# Side-chain substitutions in a minibinder against a Kangiella cytochrome c

The target is a class II cytochrome c from Kangiella, and the sequence used may cover only one domain of it.

Target sequence: MNKRNLATTIKTLLLSVTIGLSSIPLQLNAAETQVDEKSDAEPMALRLIMQDLELNMQRIASAIIREDLAAVAELAPLVADHEQPPMTEKMRILSFMGTEAGTFKSLDGVTHDTAMMLKEVAEKNDGDAVIKTYADLLQSCVACHQKFKQPFVNHFYR

Starting minibinder, 70 residues: DDDRRERKLRRLERYFRRAKEAIKSGKSASEELEKLYELFADDLKDFDEDELEEIYEEMLELFEAVKKAQ

In silico complex, binder last:
């Protein structure tokens, strides 16, 4: 297959996808309405735990901007020692993750250890280390989400 | 009730043991894992927090053993 034929095929597929996307958004709106009918299931506690983590990460960023390193040291443990879901929810998550459960636990451990390091460097009044450690902490959150967030949402909230 | 809980515990123990034996023998534990998942779907409310934590740790250990055997 030469380059000219390949380029023509790609162009045709893009046009077809665009037309199909116009139809898909209308169908997605109808499906979202049906999802509301199935929302009698109890929400996962993990969702609320992640919201609290996000809030505390925001509070830490604000404290860093204000150069309030004492506040950073007070807030970092809230991230390191975040609440755990009830055991029944932990079992549901474990069953979904299967052999990836060890990786999930390991990534949570990196977040814990990094948040404890953030507390330590903030107590030493080391502003440059605080900034670097906060960036590492943010990276640890994203690393877990990049691996698990979309499959989790698709399994538990669809 | 206690009878239903006891039956679930005995089945869990049996499937954990069979899965570990299959892994030691170089065999697949996929059937045992599916049975364990079915028992989890049977509503774990009969178990207290300490029992659930022990079951959780056993399942995590089993998944790690399966991963290492691959």

The site spans two helical stretches of the target and the loop between them. The first presents M87, K90, M91, L94 and S95, a largely nonpolar surface. The loop contributes G98 and T99, and the second stretch adds A101, G102, T103 and K105.

The starting binder meets this site mostly through helix 3, with support from Y37 and F40 on helix 2 and L44 in the connecting loop. All structures and binding effects here are computed, not measured. Each round modifies the best design so far, called the reference, and is compared with it.

## Round 1: L60D

L60D, in binder helix 3, is expected to hurt. The leucine rests against target A101 and K105, whereas the aspartate variant cannot be placed reliably on the target. Aspartate might in principle pair with the lysine, but this patch seems to prefer a nonpolar partner for the alanine and the lysine's hydrocarbon stem. The starting design remains the reference.

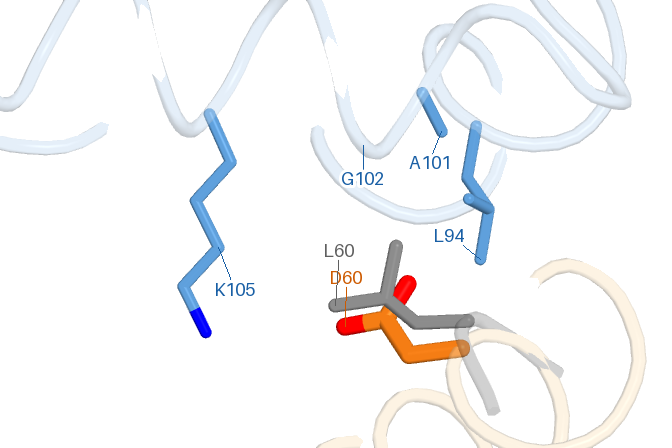
L60D laid onto the reference pose, with the old side chain gray, the new one orange, and target L94, A101, G102 and K105 blue. In every panel, a dashed line is a polar contact in that particular model; only those that persist from model to model count as bonds in the text.

## Round 2: E64D

E64D, one turn further along helix 3, is predicted to be harmless. The glutamate hydrogen-bonds to the backbone of target G102. Aspartate, one methylene shorter, keeps no lasting contact, and the binder adopts a different pose. That hydrogen bond appears dispensable, but with nothing gained the substitution is not kept.

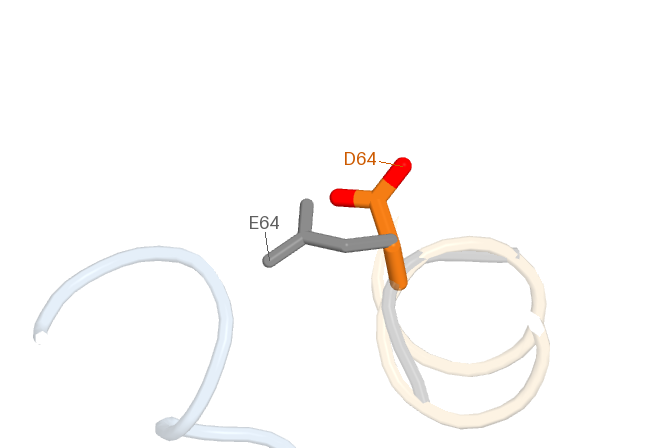
E64D, with the old binder laid onto the new pose and no target residue near enough to draw.

## Round 3: L60F

L60F outperforms the reference in silico. Phenylalanine retains the leucine's contacts with target A101 and K105 and also reaches L94 and G102, with the binder in a different pose. The broad ring plausibly fills the space over the small alanine and glycine, bridging the site's two helical stretches. L60F is carried forward.

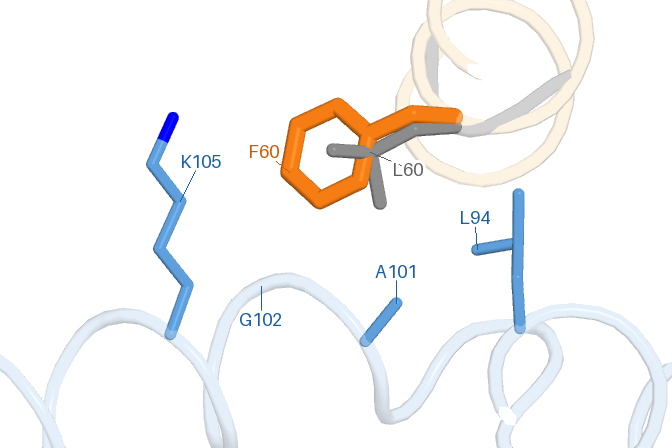
L60F beside target L94, A101, G102 and K105, with the old binder laid onto the new pose.

## Round 4: L44V+V66W+K67E

The predicted effect of L44V+V66W+K67E is strongly negative. In the reference, binder loop residue L44 lies against target M91. Near the end of helix 3, V66 and K67 both touch target T99, and K67 hydrogen-bonds to target T103. No dependable pose emerges for the variant. A shorter loop side chain, a bulky indole and a reversed charge could each be responsible, and none is kept.

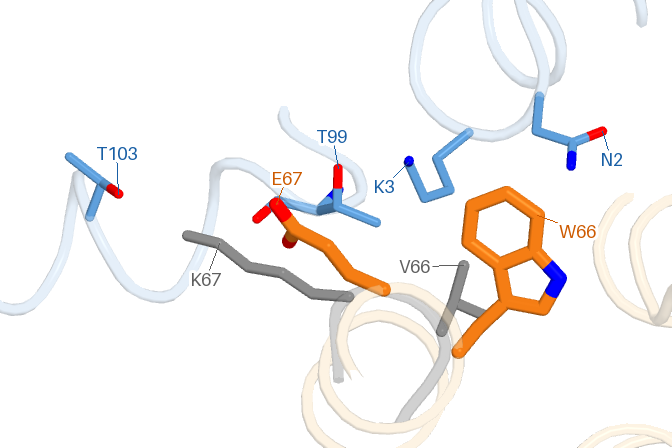
K67E and V66W laid onto the reference pose, with target N2, K3, T99 and T103.

## Round 5: L52Y+Y56W

L52Y+Y56W, which enlarges two helix 3 side chains, is predicted to be very harmful. Binder L52 normally meets target M87, while Y56 nestles among target M87, K90, M91 and L94. With both replaced, the binder's placement becomes uncertain. Crowding of a closely fitted patch is a reasonable inference, though the two effects cannot be separated. The reference stands.

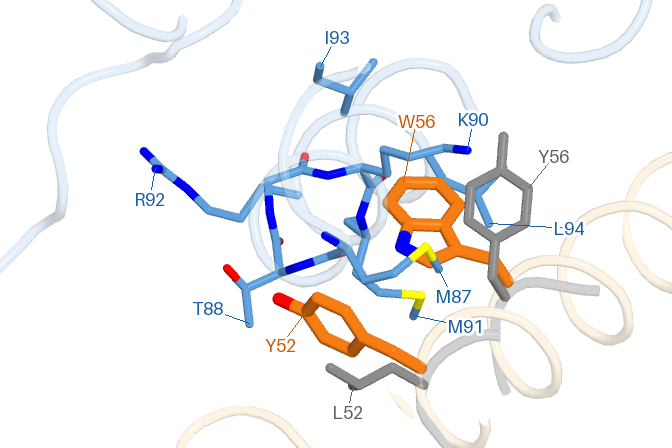
Y56W and L52Y laid onto the reference pose, with target residues M87 through L94.

## Round 6: F40L+E49L+V66W

F40L+E49L+V66W underperforms in silico by a wide margin. Beforehand, F40 on helix 2 contacts target M91, and E49 and V66, at opposite ends of helix 3, contact target M87 and T99 respectively. The variant has no well-defined pose and is dropped. V66W also features in round 4, which suggests that tryptophan may be too large beside the target loop, but neither round isolates it.

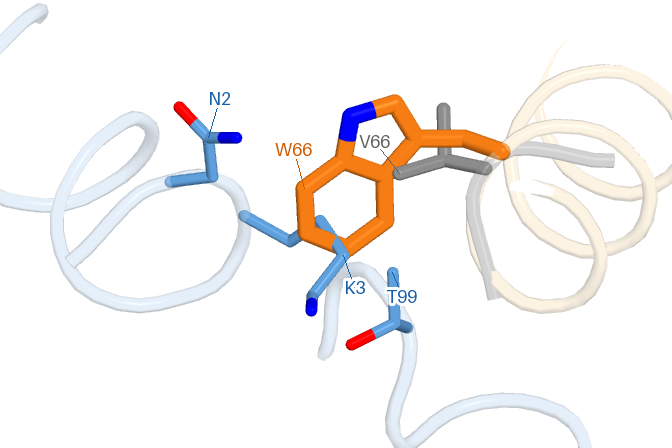
V66W laid onto the reference pose, with target N2, K3 and T99.

## Round 7: D2E

For D2E, at the start of binder helix 1, the predicted effect is neutral. Neither acidic side chain holds a contact with the target, although the pose shifts. This fits a charge-preserving change outside the interface, and the reference keeps D2.

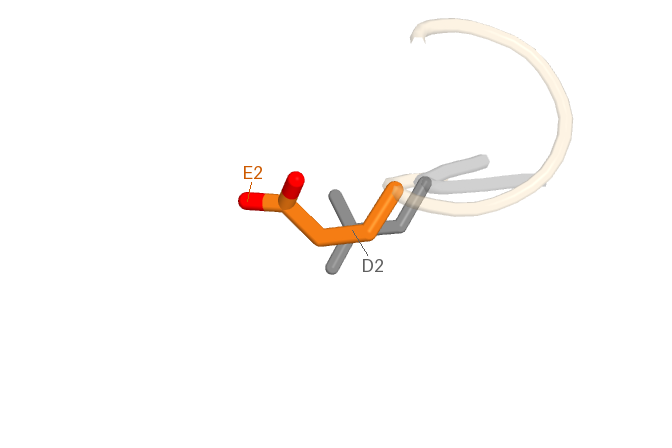
D2E, with no target residue close enough to draw.

## Round 8: E64N

E64N is expected neither to help nor to hurt. In the current reference, this helix 3 glutamate only grazes target G102, and asparagine does the same. The pose shifts and binder K67 gains a salt bridge with target E100, without a net benefit, perhaps because water competes well with exposed ion pairs. As in round 2, position 64 looks tolerant of polar alternatives. E64 stays.

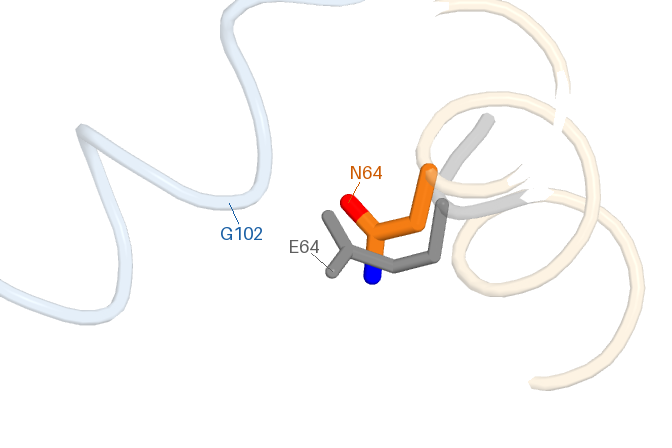
E64N beside target G102.

## Round 9: K45L+E53W+I55L

K45L+E53W+I55L is predicted to be harmful. In the binder loop, L45 brushes target T88, where lysine has no stable contact. On helix 3, W53 settles against target M87, which the glutamate hardly reaches, but L55 gives up most of isoleucine's contact with target M91. The pose also shifts. Looser packing at M91 may outweigh the additions, so more nonpolar surface is not automatically better. The reference is unchanged.

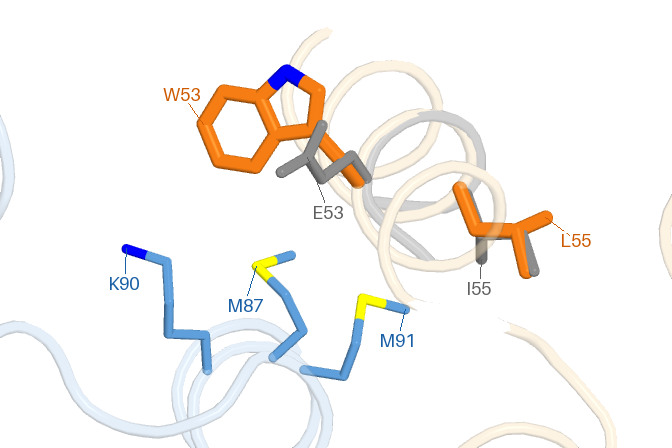
E53W and I55L with target M87, K90 and M91.

## Round 10: L33I+L52M+F63H

L33I+L52M+F63H is expected to help. On helix 2, I33 loses the leucine's contact with target L6, outside the main site. On helix 3, M52 lies against target M87 as leucine does, and H63 keeps phenylalanine's contacts with target L94 and G98 but not T99. The binder takes a different pose.

These contacts do not explain the gain. Flexible methionine or a more polar ring beside the target loop may suit the new pose, but no single substitution can be credited. All three enter the reference.

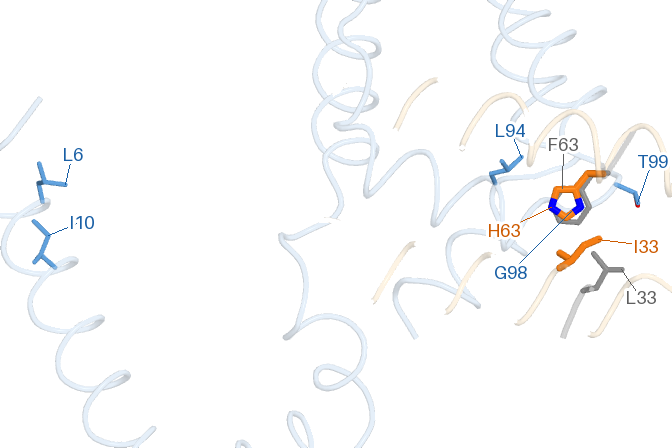
F63H and L33I with target L6, I10, L94, G98 and T99.

## Round 11: F40Y+E53Q+F60K

F40Y+E53Q+F60K is expected to hurt severely. In the reference, binder F40 touches target M91, binder E53 touches target M87, and binder F60 covers target L94, A101, G102 and K105. The variant finds no convincing position on the target. F60K is a natural suspect, since it replaces the ring with a positive charge near target K105, though it is not tested alone. The set is discarded.

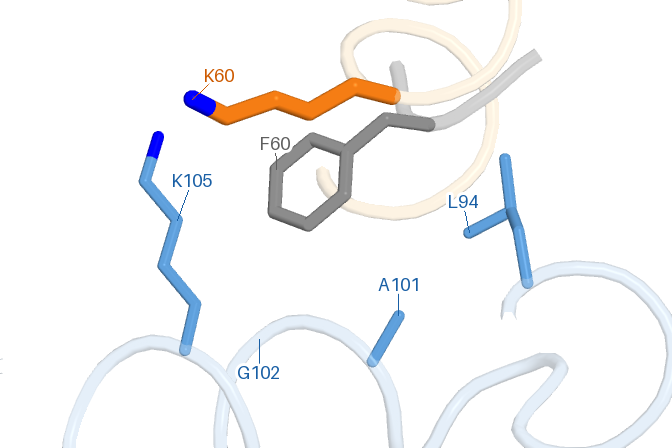
F60K laid onto the reference pose, with target L94, A101, G102 and K105.

## Round 12: F40Y+D42E+Y56F

F40Y+D42E+Y56F performs about level with the reference in silico. The pose shifts, but Y40 still meets target M91, and F56 preserves tyrosine's contacts with target M87, K90, M91 and L94. Binder loop position 42 stays off the interface. The rings at 40 and 56 seem to matter more than a hydroxyl on either, and F40Y now looks a less likely cause of the loss in round 11. Nothing is carried forward.

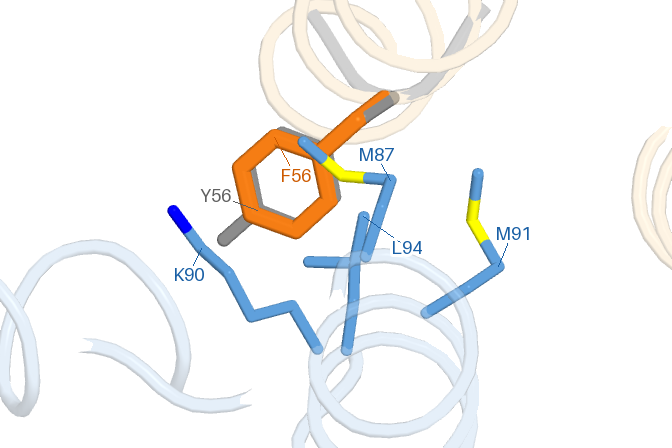
Y56F with target M87, K90, M91 and L94.

## Round 13: F60V+H63L

F60V+H63L has a large negative predicted effect. It removes two neighbouring rings from helix 3: F60, which spans target L94, A101, G102 and K105, and H63, which lies on target L94 and G98. The modelled complex is no longer trustworthy. Both replacements are hydrophobic, so size and shape probably count here too. Valine may be too short to bridge the site, although H63L could also contribute. Both rings are retained.

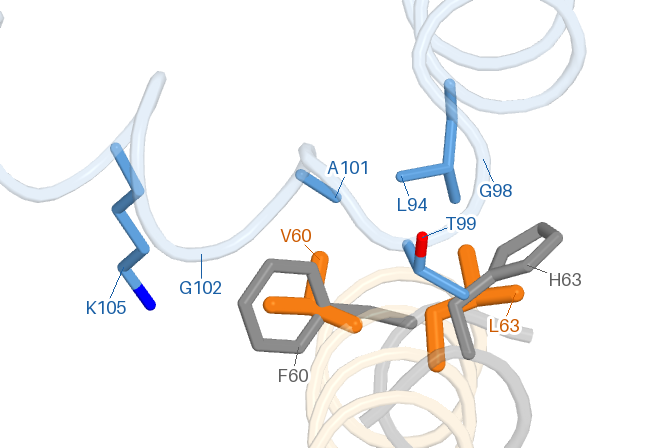
F60V and H63L laid onto the reference pose, with target L94, G98, T99, A101, G102 and K105.

## Round 14: Y37D

Y37D, on binder helix 2, greatly underperforms in silico. Tyrosine sits against target M91 and S95 and hydrogen-bonds to the S95 backbone, while the aspartate variant yields no reliable pose. This loss belongs to a single position. Aspartate probably fails to replace either the ring's packing or the hydroxyl's reach, and it brings charge toward a nonpolar surface. The reference keeps Y37.

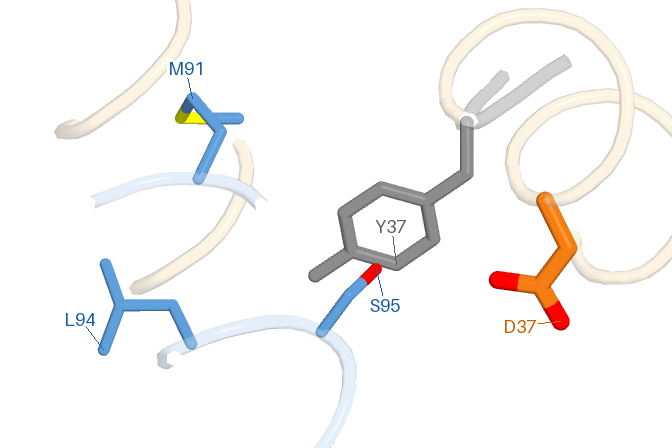
Y37D laid onto the reference pose, with target M91, L94 and S95.

## Round 15: K24R+A65M

K24R+A65M is predicted to be helpful. Neither position 24 on helix 1 nor position 65 on helix 3 holds a target contact before or after, so the contacts offer no explanation. The pose shifts, and an indirect effect on the binder's own helices is possible. The pair joins the reference.

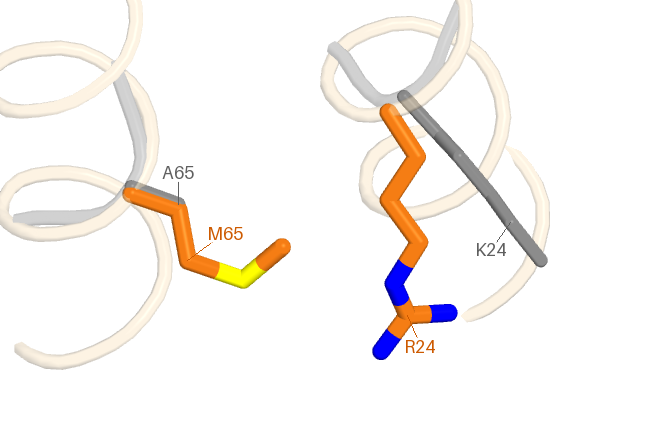
K24R and A65M, with no target residue near enough to draw.

## Round 16: M59L

The predicted effect of M59L, in the middle of helix 3, is negative. Methionine lies against target M91, whereas leucine only skims target L94. Binder I55 and Y56 also lose contact with M91. Elsewhere, binder Y37 gains target L94, binder F40 gains target M87, and binder E53 trades its M87 contact for a salt bridge with target K90.

These gains apparently do not make up for thinner coverage of M91, echoing round 9. The unbranched methionine may fit where leucine cannot, and M59 stays.

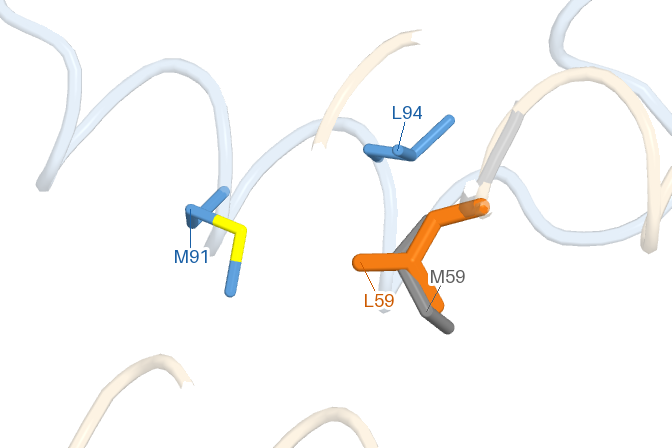
M59L with target M91 and L94.

## The final design

The best design is the reference from round 15, carrying K24R+L33I+L52M+L60F+F63H+A65M. It far outperforms the starting design in silico, and its interface is predicted with confidence.

Final sequence: DDDRRERKLRRLERYFRRAKEAIRSGKSASEEIEKLYELFADDLKDFDEDEMEEIYEEMFELHEMVKKAQ

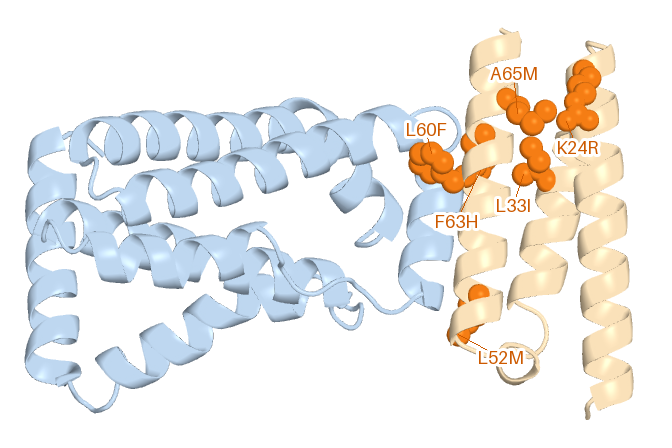
The whole final complex, with the target pale blue, the binder pale orange, and side chains that differ from the start as orange spheres.

## What this target wants from a binder

The predictions favor aromatic rings along the site's nonpolar surface. The clearest evidence is at binder position 60, where phenylalanine links target L94 to A101, G102 and K105, and at position 37, where tyrosine combines packing on target M91 with a hydrogen bond to the S95 backbone. Positions 40 and 56 appear to accept either phenylalanine or tyrosine. Histidine at 63 and methionine at 52 fit, though their support comes from a combined change.

They also favor keeping target M91 enclosed by binder Y37, F40, I55, Y56 and M59, with methionine preferred to leucine at 59. At the edge, binder V66 and K67 cover target T99 and K67 hydrogen-bonds to target T103, while position 64 tolerates other polar residues. R24 and M65 are favored as a pair despite lying outside the interface.

The predictions argue against aspartate at 37 or 60. Less directly, they disfavor lysine or valine at 60, tryptophan at 66, and enlarging 52 and 56 together. New salt bridges bring no net predicted benefit in the variants that form them, so well-fitted nonpolar packing comes first.